# Reading a minibinder's interface with a nickel-responsive regulator

Our target is a putative nickel-responsive regulator from bacteria. The site is a stretch of beta sheet, offering a face rich in hydrophobic side chains and an edge available for backbone hydrogen bonds.

Here is the target: MGIVRFGVSMDEELLARFDADIVRRGYANRSEAIRDLIRERLVREEWRAGEEVVGVITLVYDHHVRNLEARITDIQHDHHHRVISTMHIHLDRDNCLEIIAVRGKGAEIAELASKLIGLKGVRHGRLTATTTGKALA

And here is our starting minibinder, 67 residues long: GKFYDISVRYYNPETKKDETIKSKFPLPNKEFKFYTPYGLYLVLSLDENGDLRVKLYDKDGKLLAEQ

Predicted complex (target, then binder):
């Protein structure tokens, strides 16, 4: 295994704030700080992946997109054992809100959310989940 | 006020069927609650700006997720 180098471009003001923050935290350079952020994110995701989670997936989507509603439904059916309930709301003429309560292994819930949020025509999507699934009856 | 048409689909383990409940929101109590058959419940409400908020609770009233 070797070291790989890559470049990142970002907003100038965001980078200035990041640089100030990493100095405050005592990092020697950006690479050290970025490695720690990546490691922390991966450890956090790995911890949740092995535990049962319960949460909510929220999608705001354009219901005029051809076959989108059918694909959202099909994905939920493919993961039916993780879907507790689905609340559908017509927000306005163009937008629907889908609120999906979910329960299951964290990695599987994250995968389900990613599949839904990544669909063309989904304008906003978010998963909020917690590891207190032991409280489920 | 403004009203939304709500449709809730869930699997009912007692009937072994998918069931749908239809309603309108906001209700007189300004909250729409849906109790799942698995001991969790959802609460839909409007915040001070009129934006929809959804919360998921366990059977003891502990907030599990919020959006």
């Amino acid at each position: 295994m070797g070291i790989v180098r890559f470049g990142v471009s970002m907003d100038e003001e965001l980078l200035a704030r990041f640089d100030a923050d990493i100095v405050r935290r005592g990092y020697a350079n950006r690479s050290e700080a970025i490695r720690d952020l990546i490691r922390e994110r991966l450890v956090r995701e790995e911890w949740r992946a092995g535990e049962e989670v319960v949460g909510v997936i929220t999608l705001v989507y354009d219901h005029h997109v051809r076959n989108l509603e059918a694909r959202i439904t099909d994905i939920q059916h493919d993961h039916h054992h993780r879907v507790i309930s689905t609340m559908h709301i017509h927000l306005d003429r163009d937008n629907c809100l889908e609120i999906i309560a979910v329960r299951g292994k964290g990695a599987e819930i994250a995968e389900l959310a990613s599949k839904l949020i990544g669909l063309k025509g989904v304008r906003h999507g978010r998963l909020t989940a917690t590891t207190t699934g032991k409280a489920l009856a | 006020g403004k009203f939304y048409d709500i449709s809730v689909r869930y699997y009912n383990p007692e009937t072994k069927k998918d069931e749908t409940i239809k309603s309108k929101f906001p209700l007189p109590n300004k909250e729409f609650k849906f109790y799942t058959p698995y001991g969790l419940y959802l609460v839909l409400s409007l915040d001070e700006n009129g934006d929809l908020r959804v919360k998921l609770y366990d059977k003891d009233g502990k907030l599990l997720a919020e959006q």

The binder's first strand pairs with the target's backbone at Thr86 and His88. Its middle strands cover target residues such as Ile84, Met87 and Ile99, and its sixth reaches the target's Arg126 and Thr128.

All structures and binding outcomes here are computational predictions, with nothing measured in the laboratory. Each trial mutates the working design, meaning the best so far, and is judged against it.

## Around the target's Ile89 and Leu91

We begin with K2R and L52F, and predicted binding improves. On binder strand 5, Leu52 only grazes the target's Leu91 and Leu97, whereas phenylalanine rests against both and adds Ile89. Binder position 2 loses its faint contact with Leu91. Better hydrophobic filling by the ring is the likely explanation, though neither mutation is tested alone. Both enter the working design.

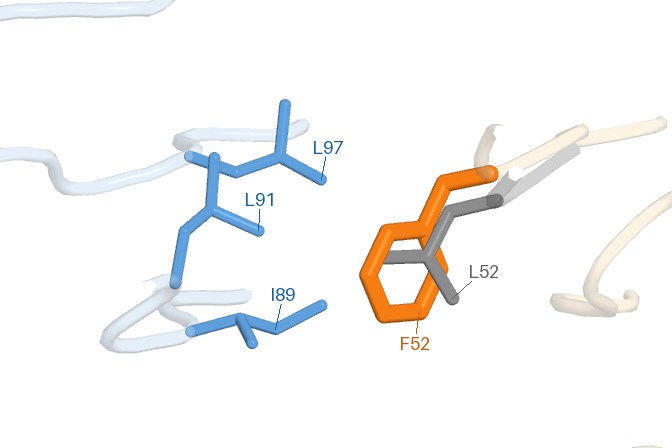
L52F beside target Ile89, Leu91 and Leu97, with the old side chain gray, the new one orange and target residues blue. These views use one predicted model apiece and draw its polar contacts as dashes; the text follows the consensus of the predictions, so the two can differ.

Trial 2 makes Y4I and D5F on strand 1, and predicted binding falls sharply. The binder's Tyr4 covers target Ile89 and Leu91; isoleucine keeps only Ile89, which the binder's Phe52 now loses. Position 5 stays marginal either way, so I suspect the missing tyrosine ring.

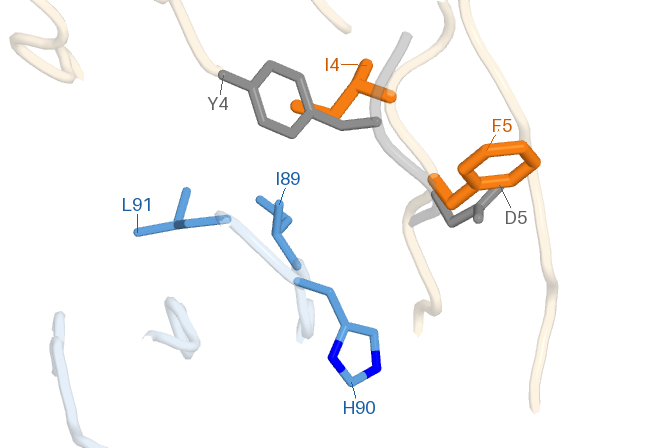
Y4I and D5F with target Ile89, His90 and Leu91.

## The sheet face and its borders

With L42I and Q67K, trial 3 is far less likely to bind, by the model. The binder's terminal Gln67 hydrogen-bonds to target Thr58 and the backbone of Val56 and Arg126. Lysine merely leans on Arg126, while binder Ile42 retains leucine's contacts. That points toward the loss of glutamine's amide, which can both donate and accept hydrogen bonds.

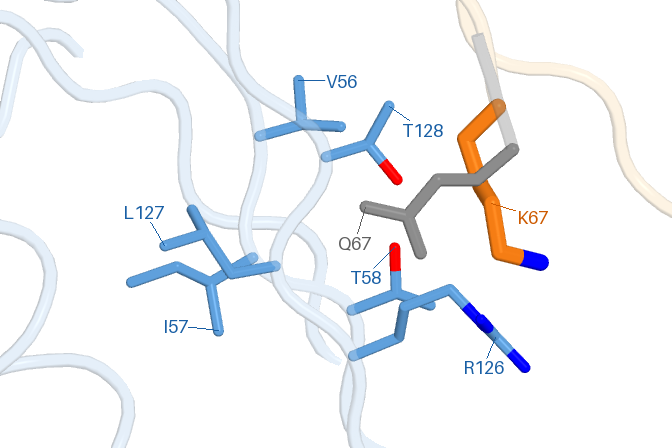
Q67K among target Val56, Thr58, Arg126 and Thr128.

Trial 4, Y4V with R9L, reduces predicted binding. The binder's small Val4 scarcely reaches target Ile89 and misses Leu91. Its Leu9 keeps the backbone pairing with target Thr86 but drops arginine's hydrogen bond to Gln76. Either loss could matter, although the first echoes trial 2.

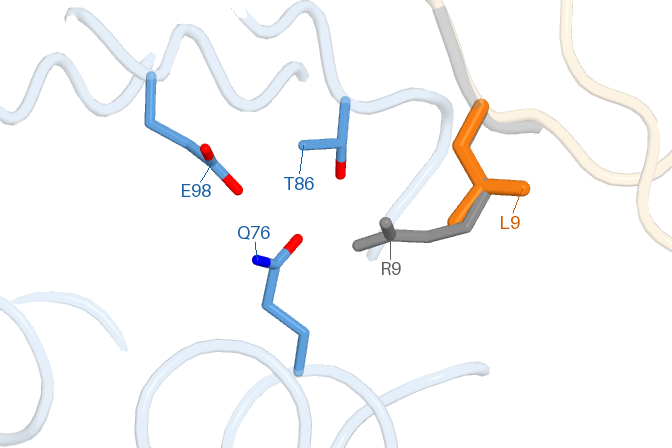
R9L near target Gln76, Thr86 and Glu98.

Next come F34S and L42I, and predicted binding is greatly reduced. On binder strand 3, Phe34 lies against target Ser85; serine gives that up and only brushes Met87. The binder's Ile42 keeps its partners and adds target Ile99. Removing the ring plausibly leaves a gap, but the isoleucine may share responsibility.

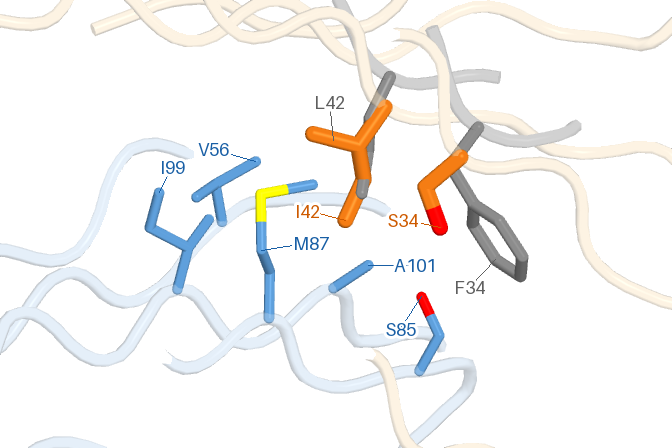
L42I and F34S with target Ser85, Met87, Ile99 and Ala101.

Trial 6 combines L56T and Q67I, leaving the design much less likely to bind, by the model. Beforehand, binder Leu56 covers target Val54, Gly55 and Val56, and binder Gln67 supplies hydrogen bonds that an isoleucine side chain cannot. The mutant has no reliable predicted placement, so we have no new contacts to explain the result.

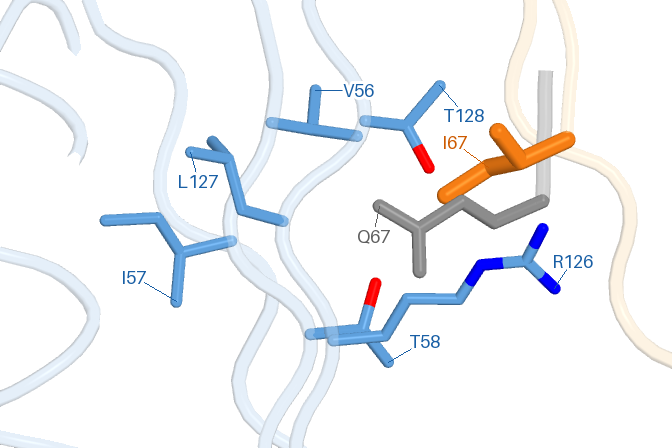
Q67I with target Val56, Thr58, Arg126 and Thr128.

I6Y and R9Q, in trial 7, bring a large drop in predicted binding. Binder position 6 switches from target Ile89 to Met87, while the binder's Phe34 and Leu42 lose their packing. Its Gln9 preserves the pairing with target Thr86 and adds a backbone hydrogen bond involving Ser85. Perhaps the bulky tyrosine unsettles the neighboring side chains.

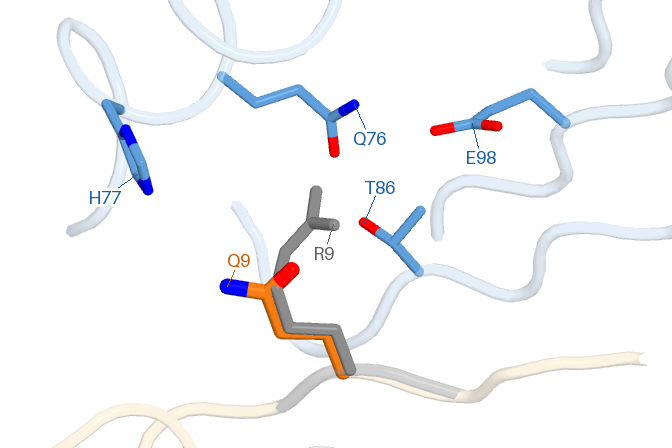
R9Q near target Gln76, His77, Thr86 and Glu98.

In trial 8 we have T36S and L64E, and predicted binding declines. Without threonine's methyl group, binder position 36 hardly meets target Ile84. Binder Glu64 still touches target Val54, as leucine does, but brings a charge to a hydrophobic neighbor. Both changes could carry a cost.

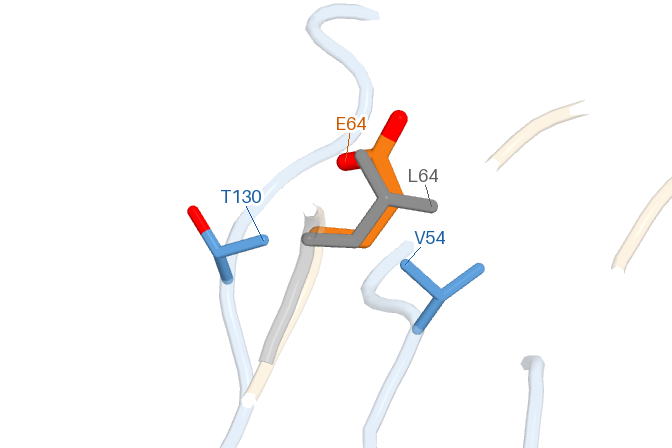
L64E beside target Val54 and Thr130.

Trial 9 carries F52V and Q67R and is less likely to bind, by the model. Binder Val52 keeps target Leu97 but loses Ile89 and Leu91. Binder Arg67 rests on target Thr58 without any of glutamine's hydrogen bonds. We lose packing and polar contacts together and cannot separate their effects.

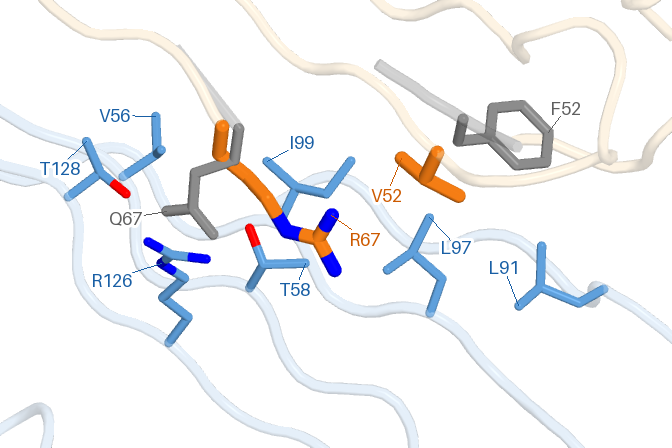
Q67R and F52V with target residues including Thr58, Leu91, Leu97 and Arg126.

## Around the target's Met87, Leu97 and Ile99

R9L returns with F32E in trial 10, and predicted binding drops steeply. The binder's Phe32 sits against target Met87, whereas glutamate finds no lasting partner, and packing is also lost at target Ser85, Ala101 and Val54. Binder Leu9 maintains the strand pairing. A carboxylate is probably a poor replacement for a ring beside methionine.

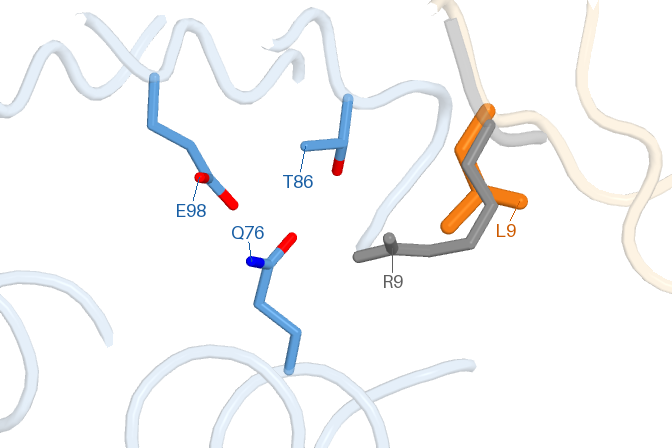
R9L with target Gln76, Thr86 and Glu98.

Trial 11 introduces L44R and E66D: predicted binding is strongly reduced. Leu44, on binder strand 4, contacts target Ile89, but arginine holds no stable contact. Binder position 66 skims target Thr128 before and after. The likelier cause is a long, charged side chain in a hydrophobic part of the interface.

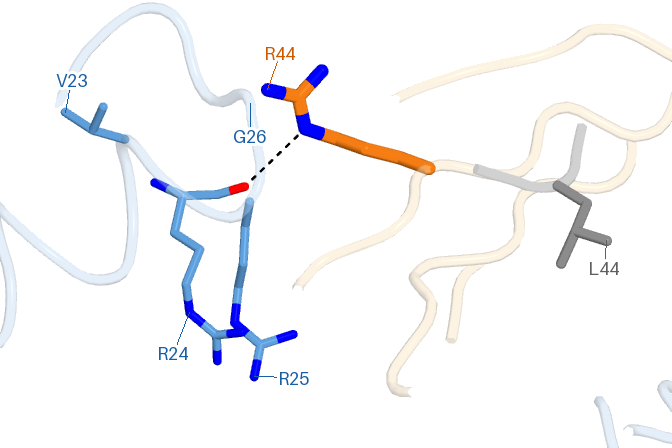
L44R, with the old binder laid onto the new pose and target Val23, Arg24, Arg25 and Gly26 drawn.

With R9H and F52Y, trial 12 is more likely to bind, by the model. Binder Tyr52 keeps target Leu97 and trades Ile89 and Leu91 for Thr58 and Val60, while binder Leu44 gains target Ile99. A hydroxyl-bearing ring may suit this partly polar spot. The binder's His9 keeps the Thr86 pairing without bonding to target Gln76, so that bond appears dispensable. We cannot divide the credit, and both mutations join the working design.

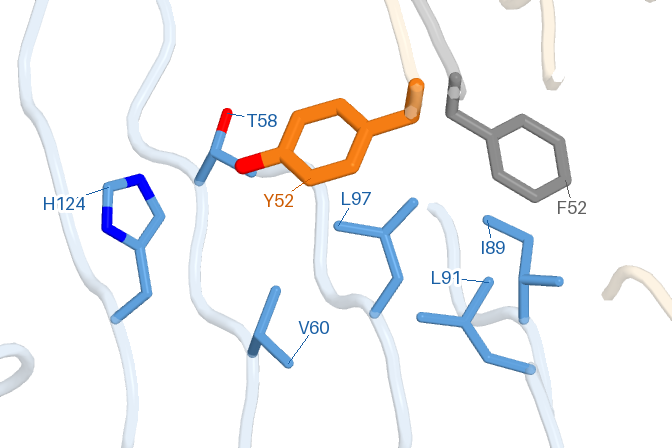
F52Y among target Thr58, Val60, Ile89, Leu91, Leu97 and His124.

Trial 13 pairs F34S with Y52L, and predicted binding is much reduced. Binder Ser34 makes only glancing contact with target Ser85 and Met87. Binder Leu52 abandons target Thr58 and Val60 and just brushes Leu91 and Leu97. This fits a preference for rings at both positions, without telling us which matters more.

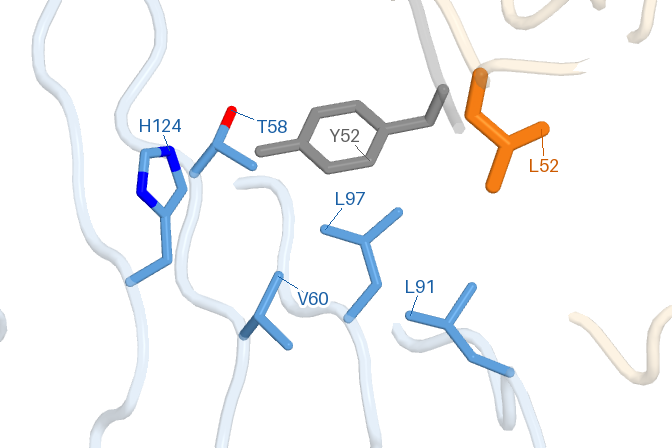
Y52L with target Thr58, Val60, Leu91, Leu97 and His124.

L42A and E66K follow in trial 14, cutting predicted binding substantially. The binder's Leu42 touches target Met87, and alanine has no consistent contact. Binder position 66 remains peripheral, although neighboring Gln67 loses its hydrogen bond to target Arg126. A cavity at position 42 is plausible, and the charge reversal may contribute.

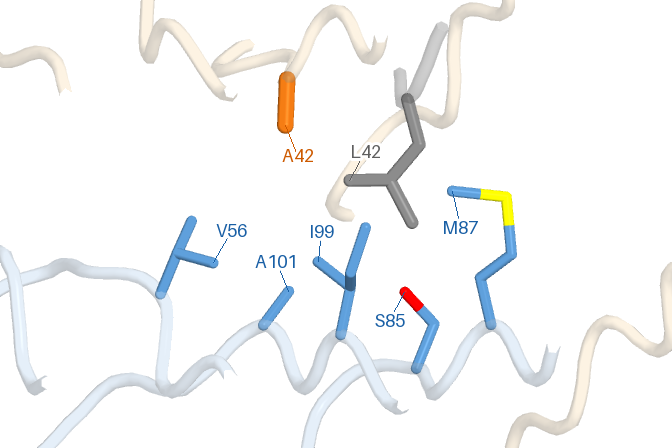
L42A amid target Val56, Ser85, Met87, Ile99 and Ala101.

## The binder's sixth and first strands

Trial 15, L64N with Q67E, is far less likely to bind, by the model. Binder Asn64 lets go of target Val54. Binder Glu67 loses the hydrogen bonds to target Val56, Thr58, Arg126 and Thr128, and only grazes His124. Glutamate has glutamine's shape but lacks its hydrogen-bond donor, which may explain why that network disappears.

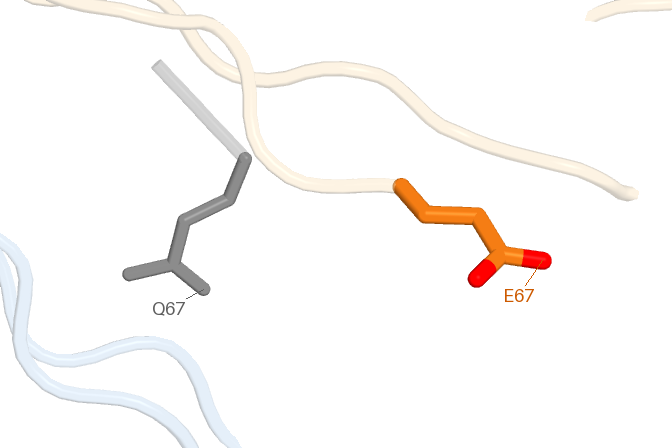
Q67E, with the old binder laid onto the new pose and no target residue close enough to draw.

Now take I6T and V8T, which reduce predicted binding severely. The binder's Ile6 and Val8 both press on target Met87. As threonines, the first keeps only Ile89 and the second hardly engages the target; binder Leu42 and Leu44 lose Met87 too. Threonine suits beta strands, so the trouble probably lies in adding polarity to a hydrophobic cluster.

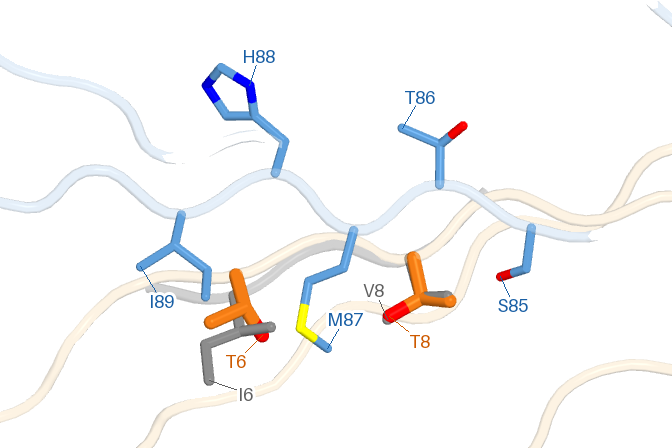
I6T and V8T along target Ser85 through Ile89.

For trial 17, the mutations are Y10L and L64Y, and predicted binding is reduced. Binder Leu10 still meets target Ser85. Binder Tyr64 keeps target Val54 and adds Thr130 and Thr132, including a backbone hydrogen bond with Thr130. Meanwhile, the binder's Phe34 and Leu42 lose target Ser85 and Met87, respectively. Gains at the rim may fail to repay losses in the center.

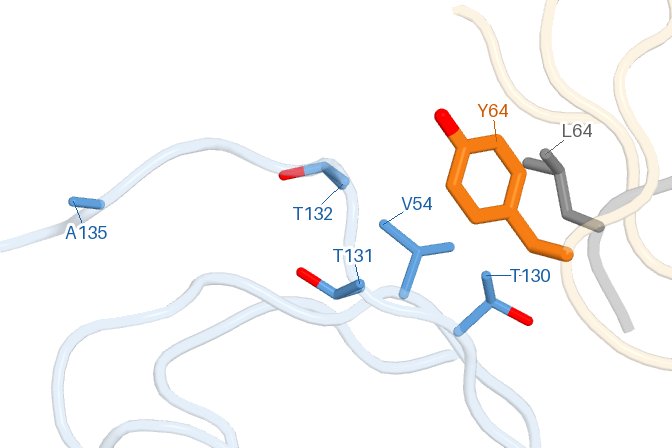
L64Y near target Val54, Thr130 and Thr132.

Trial 18 makes R2S and I6A, and the model finds binding much less likely. Binder position 2 has no persistent contact in either form. Binder Ile6 spans target Met87 and Ile89, while alanine only skims His88 and Ile89, and the binder's Phe34 and Leu42 lose packing as well. Alanine seems too small to support this cluster.

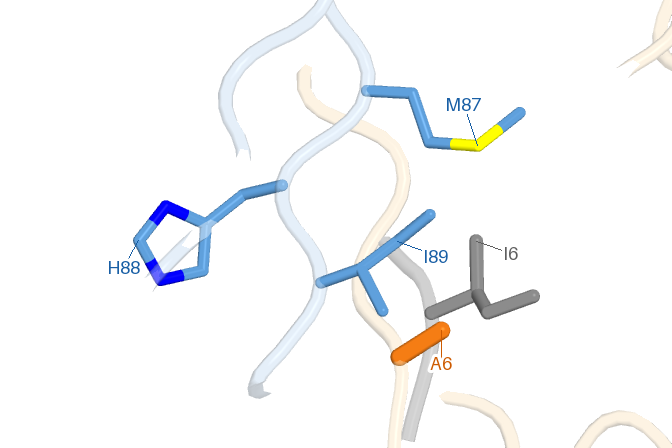
I6A beside target Met87, His88 and Ile89.

## The whole interface

The best design overall comes from trial 12 and differs from the start by K2R, R9H and L52Y. Its predicted binding is greatly improved, and its interface is modelled with confidence.

Here is its sequence: GRFYDISVHYYNPETKKDETIKSKFPLPNKEFKFYTPYGLYLVLSLDENGDYRVKLYDKDGKLLAEQ

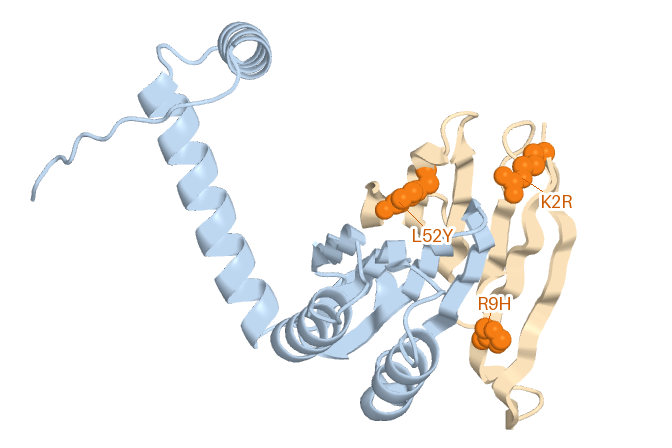
The final complex, with the target pale blue, the binder pale orange and side chains that differ from the start as orange spheres.

So what does this target want? Since the mutations come in pairs, each preference is an inference. The predictions favor a first strand paired through binder positions 7 and 9 to target His88 and Thr86. Beside it, they favor hydrophobic cover for target Met87 and Ile89, supplied by binder Ile6, Val8, Phe32, Leu42 and Leu44. They also favor aromatic rings at binder positions 4, 34 and 52, with Tyr52 reaching target Thr58, Val60 and Leu97. At the margins, they favor the binder's Thr36 and Leu64 for packing and its Gln67 amide for hydrogen bonds.

By the model, the things to avoid are charged, polar or ill-sized side chains in the central cluster, replacing the terminal glutamine, and gaining contacts at the rim at the expense of the center.